# Swapping residues in an antibody against a bacterial A/B barrel protein

The target is a bacterial protein containing a stress-response A/B barrel domain. The binding site is mostly helical, with neighbouring strands and loops.

Target sequence: MLETGPVGKVRNACKRCKIGLEMLVHIVCWKYTPETTPAQREEHIARLRVLPNIIPNIVSFEVGADVLHLERSFDTGLVVKYPDRADLDLYTDHPEHQKVAALGKEIADKVVSVDFFV

Starting antibody Fv: VH: EVQLVQSGAEVKKPGESLKISCKGSGYFFNFASIGWVRQMPGKGLEWMGDIKLKNSKTTYSEKFKVQVTISADKSISTAYLQWSSLKASDTAMYYCARIRWFYDSDYKYVLEYWGQGTLVTVSS VL: DIVMTQTPLSLSVTPGQPASISCRSSQSLVDDRGKNYLHWYLQKPGQSPQLLIYKASILDSGVPDRFSGSGSGTDFTLKISRVEAEDVGVYYCSQSLQSPLTFGQGTKVEIK

Every effect on binding described here is a computed judgement of a predicted structure, and nothing is measured. Residues are numbered sequentially along each chain, not by an antibody scheme. Each step makes its swaps in the running best, initially the starting antibody, and is compared with it.

## Step 1: heavy-chain F31→K/R100→F

Heavy-chain F31, in CDR-H1, rests against target E35, T36, E106 and I107. Heavy-chain R100, in CDR-H3, lies along target Q98 and K99, despite sharing the lysine's positive charge.

F31→K/R100→F in the binder greatly weakens predicted binding. The antibody has no reliable placement, so its new contacts are unknown. Lost packing may outweigh the seemingly better match of charges.

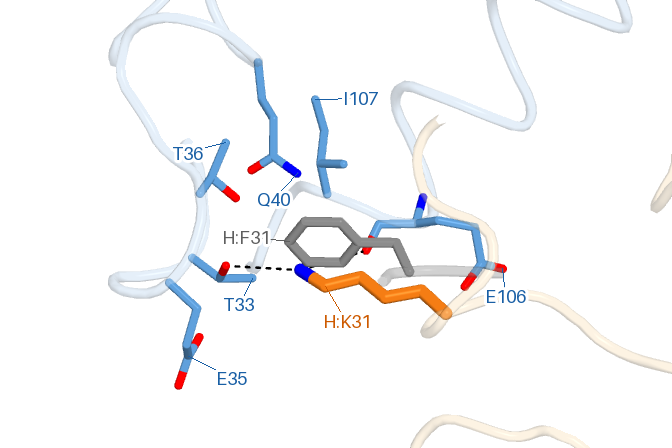
Heavy-chain F31→K, with the old side chain gray, the new one orange, and target residues including E35, E106 and I107 blue. Throughout, dashed lines are the polar contacts of just the one model drawn; some don't hold up in repeat predictions, and the text doesn't count them.

## Step 2: heavy-chain Y103→F/light-chain Y54→K

Heavy-chain Y103, in CDR-H3, touches target T92, H97 and A101. Light-chain Y54, in the framework, hydrogen-bonds to the target's D93 backbone and leans on its P95 and Q98.

Here's what the pair does: it sharply lowers predicted affinity. F103 loses target T92, while K54 makes only a hydrogen bond to target Q98. Either tyrosine's lost contacts could be responsible.

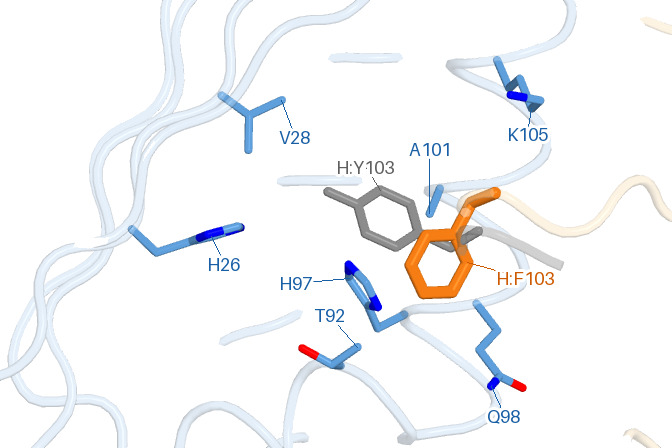
Heavy-chain Y103→F with target T92, H97 and A101.

## Step 3: heavy-chain F102→Y/E112→V

In heavy-chain CDR-H3, F102 hydrogen-bonds through its backbone to target K105, and E112 grazes target K99.

Introduced into the binder, these swaps severely compromise computed affinity. The antibody shifts: Y102 only brushes target K105, V112 has no lasting contact, and heavy-chain Y103 leaves target H97 and A101. Either swap may unsettle the loop.

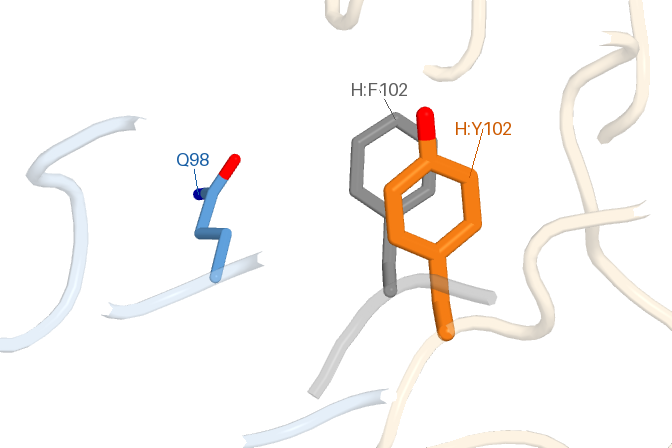
Heavy-chain F102→Y with target Q98.

## Step 4: heavy-chain W101→P/Y103→I

Heavy-chain W101, also in CDR-H3, skims target A102 and E106, while Y103 sits against target T92, H97 and A101.

This variant is expected to bind more strongly and becomes the running best. P101 settles against target A102 and K105. I103 keeps only target A101, and heavy-chain D106 loses its salt bridge to target K105. Proline may stiffen the loop in a useful shape, though neither swap is tested alone.

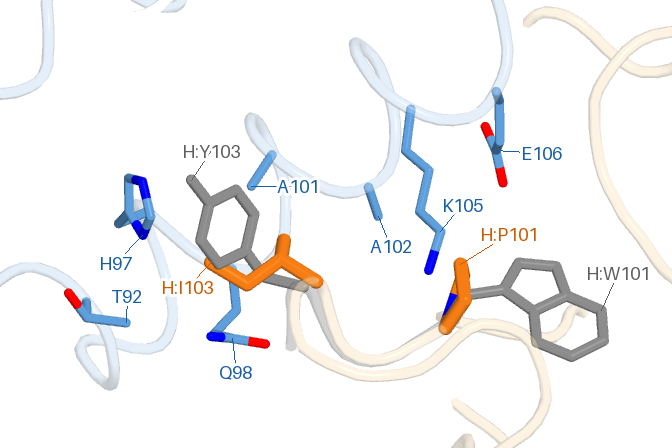
Heavy-chain W101→P/Y103→I with target H97, A101, A102 and K105.

## Step 5: heavy-chain A32→G/I99→L

Heavy-chain A32 in CDR-H1 and I99 in CDR-H3 both just reach target E106.

A32→G/I99→L leaves predicted binding about as it is, and the running best stands. Both new residues remain marginal contacts, although heavy-chain P101 now meets target E106. Modest changes at the fringe seem to matter little.

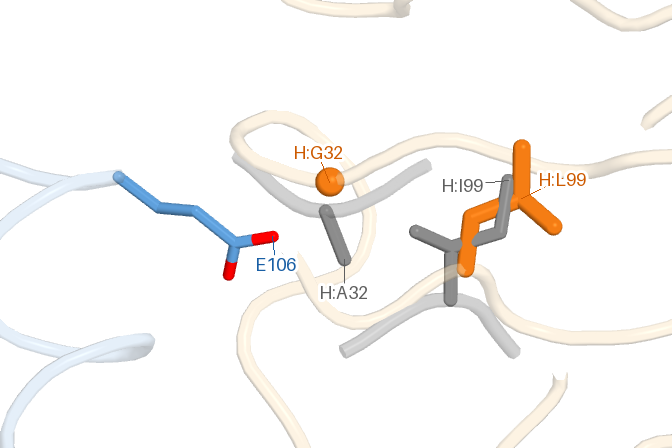
Heavy-chain A32→G/I99→L with target E106.

## Step 6: heavy-chain I103→W/D106→W

In heavy-chain CDR-H3, I103 contacts target A101, and D106 brushes target K105.

Here's what the tryptophans do: they raise modelled affinity, and both are carried forward. W103 spans the target's helical H97 and A101 and its strand residues H26, V28, V111 and S113, adding backbone hydrogen bonds to target Q98 and K105. W106 hardly engages. The broad ring at 103 plausibly fills a recess between helix and sheet, but this step cannot separate the swaps.

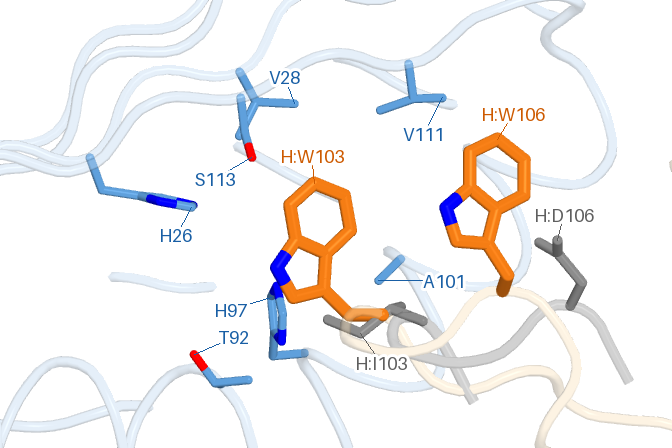
Heavy-chain I103→W/D106→W with target H26, V28, H97, A101 and V111.

## Step 7: heavy-chain S105→E/light-chain S61→N

Heavy-chain S105, in CDR-H3, makes a backbone hydrogen bond to target K105. Light-chain S61, in CDR-L2, hydrogen-bonds to target E96 and K99.

Once introduced, the pair gives a much poorer predicted affinity. E105 retains the backbone bond, and N61 bonds to target E96 and touches P95 but loses K99. These small differences do not explain so large a drop.

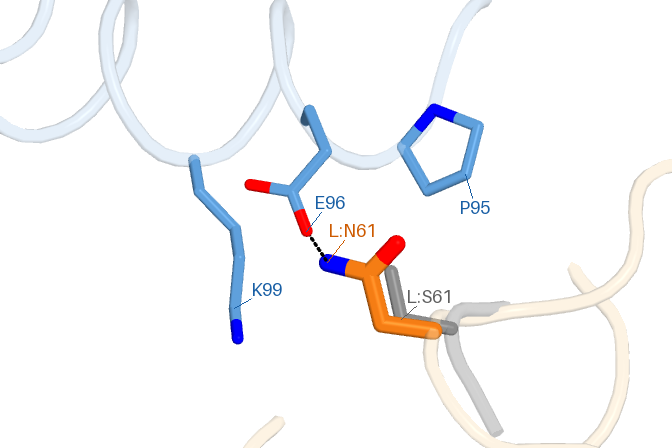
Light-chain S61→N with target P95, E96 and K99.

## Step 8: heavy-chain P101→W/W103→Y

These swaps restore the starting residues. Heavy-chain P101 currently touches target A102, and W103 bridges the target's helix and strands.

The variant is expected to bind far more weakly than the running best. W101 makes only glancing contacts, and Y103 meets target T92, H97 and A101 without packing against the strands. This suggests that the proline, the tryptophan or both provide a closer fit.

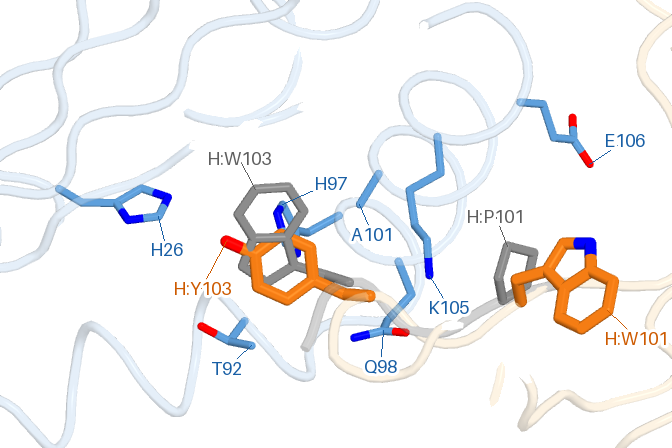
Heavy-chain P101→W/W103→Y with target H26, T92, H97 and A101.

## Step 9: heavy-chain F28→P/Y107→D

Heavy-chain F28, in CDR-H1, nestles among target Q40, E43, R47, L103 and I107. Heavy-chain Y107, in CDR-H3, has no persistent partner.

F28→P/Y107→D strengthens predicted binding and joins the running best. P28 touches only target L103, and D107 stays free. Heavy-chain Y27 moves from target Q40 and E43 to lie against L103, hydrogen-bonding to that residue's backbone and to target E106. Proline may reshape CDR-H1, although an indirect effect of D107 is also possible.

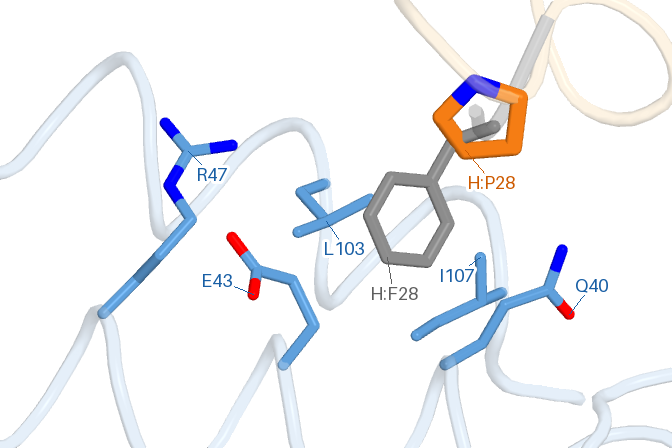
Heavy-chain F28→P with target Q40, E43, R47, L103 and I107.

## Step 10: heavy-chain I99→L/W106→D

Heavy-chain I99 grazes target E106, and W106 by now has no stable contact.

Here's what these swaps do: they keep computed affinity roughly unchanged, and are not adopted. L99 still grazes target E106 and D106 stays free, suggesting that W103 drives the gain in step 6. Heavy-chain Y27 loses its new contacts, perhaps offset by hydrogen bonds from heavy-chain K54 to the target backbone at E106 and A108.

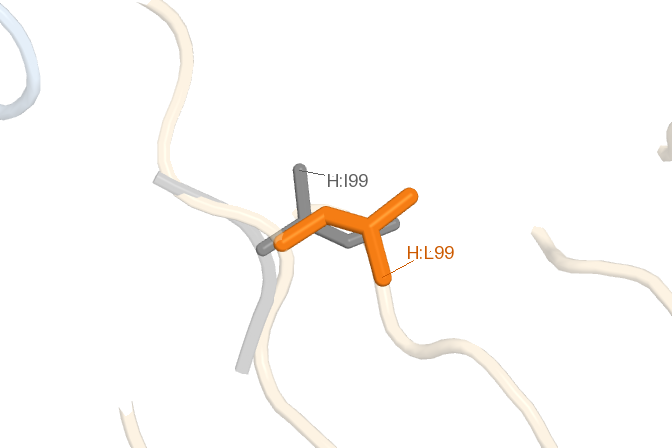
Heavy-chain I99→L, with no target residue near enough to draw.

## Step 11: heavy-chain F102→I/light-chain Y54→I

Heavy-chain F102 holds target K105 through its backbone, while light-chain Y54 engages target D93, P95 and Q98.

Placed in the binder, the isoleucines leave predicted affinity badly compromised. No dependable binding arrangement emerges. Isoleucine offers neither a flat ring nor a hydroxyl, so losing either aromatic residue could be the cause.

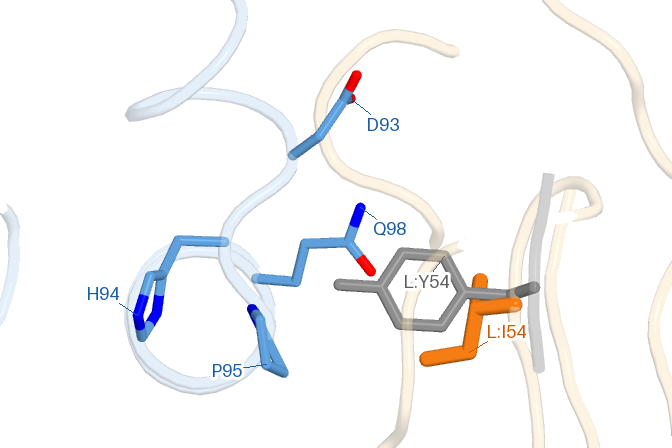
Light-chain Y54→I with target D93, H94, P95 and Q98.

## Step 12: heavy-chain F102→V/Y113→F

Heavy-chain F102 bonds to target K105, and Y113, at the end of CDR-H3, skims target K99.

This variant is predicted to bind far more weakly than the running best, and its position on the target is uncertain. Tyrosine, isoleucine and valine at heavy-chain 102 all accompany large losses. Phenylalanine may support the loop's shape, though each replacement comes with a second swap.

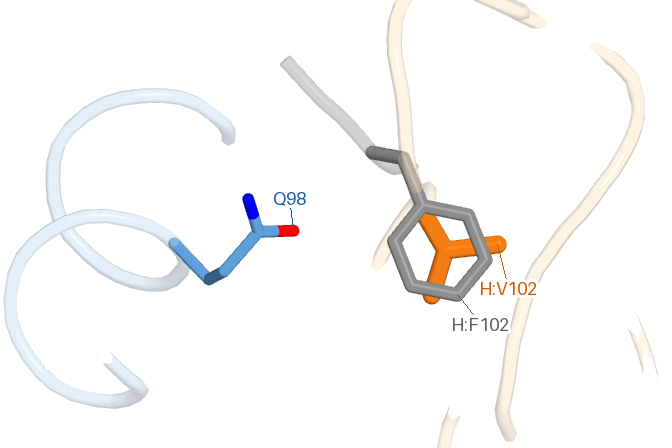
Heavy-chain F102→V with target Q98.

## Step 13: heavy-chain A32→S/W103→P

Heavy-chain A32 brushes target E106. Heavy-chain W103 contacts target H26, V28, H97, A101 and V111.

A32→S/W103→P in the binder weakens modelled binding. S32 remains peripheral, while P103 touches target H97, Q98 and A101 but gives up the strands and the backbone hydrogen bonds. Proline's small ring and missing backbone NH are likely reasons.

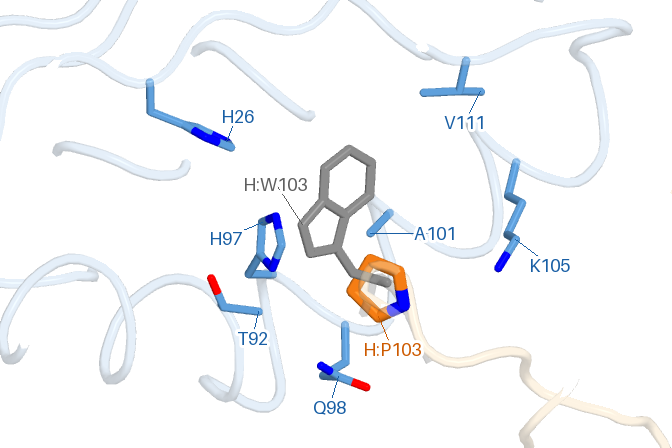
Heavy-chain W103→P with target H26, H97, A101 and V111.

## Step 14: heavy-chain F31→E/light-chain K55→R

Heavy-chain F31 lies among target T33, E35, T36, E106 and I107. Light-chain K55, in CDR-L2, forms a salt bridge with target D93.

Here's what the pair does: it lowers predicted affinity steeply. The complex is too uncertain for contacts to be read. Glutamate removes a ring and brings negative charge near the target's glutamates, a plausible penalty, though the arginine may contribute.

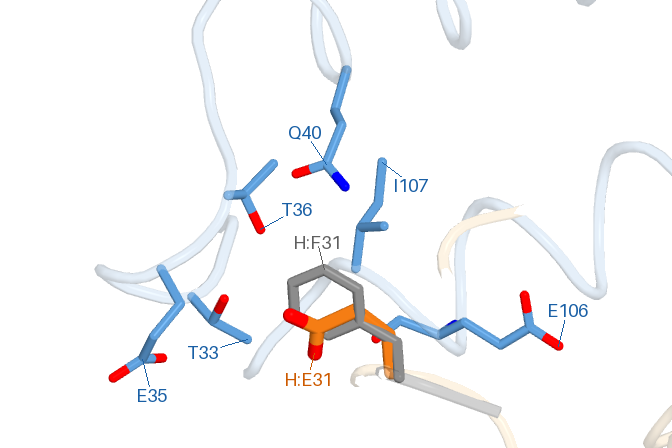
Heavy-chain F31→E with target E35, T36, E106 and I107.

## Step 15: heavy-chain Y27→I/light-chain K35→R

Heavy-chain Y27 touches and hydrogen-bonds to target L103 and E106. Light-chain K35, in CDR-L1, makes a salt bridge with target D93.

Introduced together, the swaps reduce computed affinity. Neither new residue keeps hold of the target. Either loss could matter, although step 10 suggests that Y27's contacts can be traded for others.

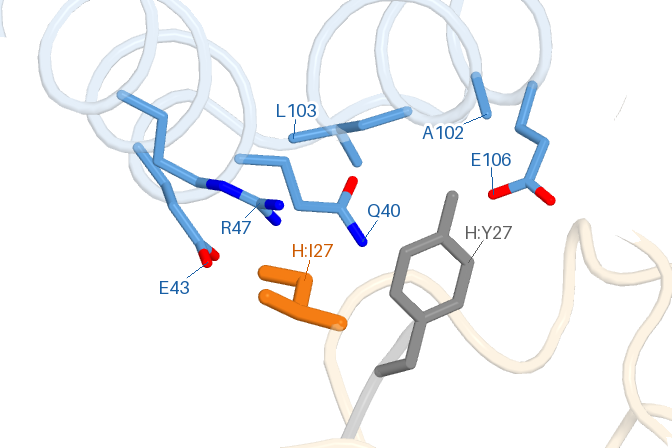
Heavy-chain Y27→I with target Q40, E43, L103 and E106.

## Step 16: heavy-chain R100→K/light-chain S61→D

Heavy-chain R100 lies along target Q98 and K99, and light-chain S61 hydrogen-bonds to target E96.

The variant is expected to show much weaker binding than the running best, and it finds no convincing placement. Aspartate may repel target E96, and lysine may not reproduce arginine's packing.

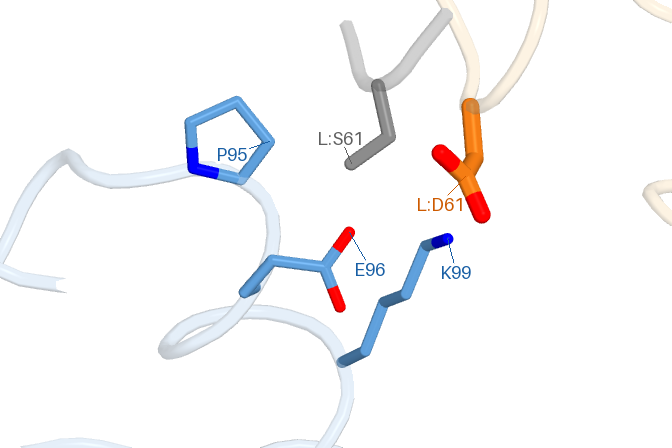
Light-chain S61→D with target P95, E96 and K99.

## The resulting design: heavy-chain F28→P/W101→P/Y103→W/D106→W/Y107→D

The overall best combines steps 4, 6 and 9 and is predicted to bind far better than the start, with a confidently modelled interface.

Its sequence: VH: EVQLVQSGAEVKKPGESLKISCKGSGYPFNFASIGWVRQMPGKGLEWMGDIKLKNSKTTYSEKFKVQVTISADKSISTAYLQWSSLKASDTAMYYCARIRPFWDSWDKYVLEYWGQGTLVTVSS VL: DIVMTQTPLSLSVTPGQPASISCRSSQSLVDDRGKNYLHWYLQKPGQSPQLLIYKASILDSGVPDRFSGSGSGTDFTLKISRVEAEDVGVYYCSQSLQSPLTFGQGTKVEIK

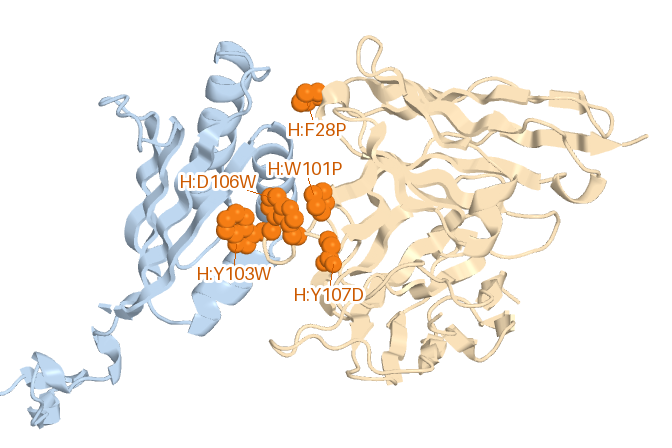
The whole complex, with the target pale blue, the binder pale orange and side chains that differ from the start as orange spheres.

## What this target wants

The predictions favor tryptophan at heavy-chain 103, reaching past target H97 and A101 to H26, V28 and V111. Beside it they favor a compact proline at 101 and phenylalanine at 102, in a loop whose backbone hydrogen-bonds to target K105. Heavy-chain P28 and D107 are favored as a pair, while positions 99 and 106 appear tolerant of the swaps tried.

Around this core, the favored heavy chain keeps aromatic Y27 and F31 near target E106, and R100 against target Q98 and K99. The light chain supplies lysines 35 and 55 for target D93, aromatic Y54 for target P95 and Q98, and small, polar S61 for target E96.

Paired swaps leave individual blame uncertain, but the predictions argue against charge at heavy-chain 31, shrinking heavy-chain W103, enlarging light-chain S61, and replacing heavy-chain R100, heavy-chain F102 or light-chain Y54. Even exchanges between lysine and arginine at this interface accompany predicted losses.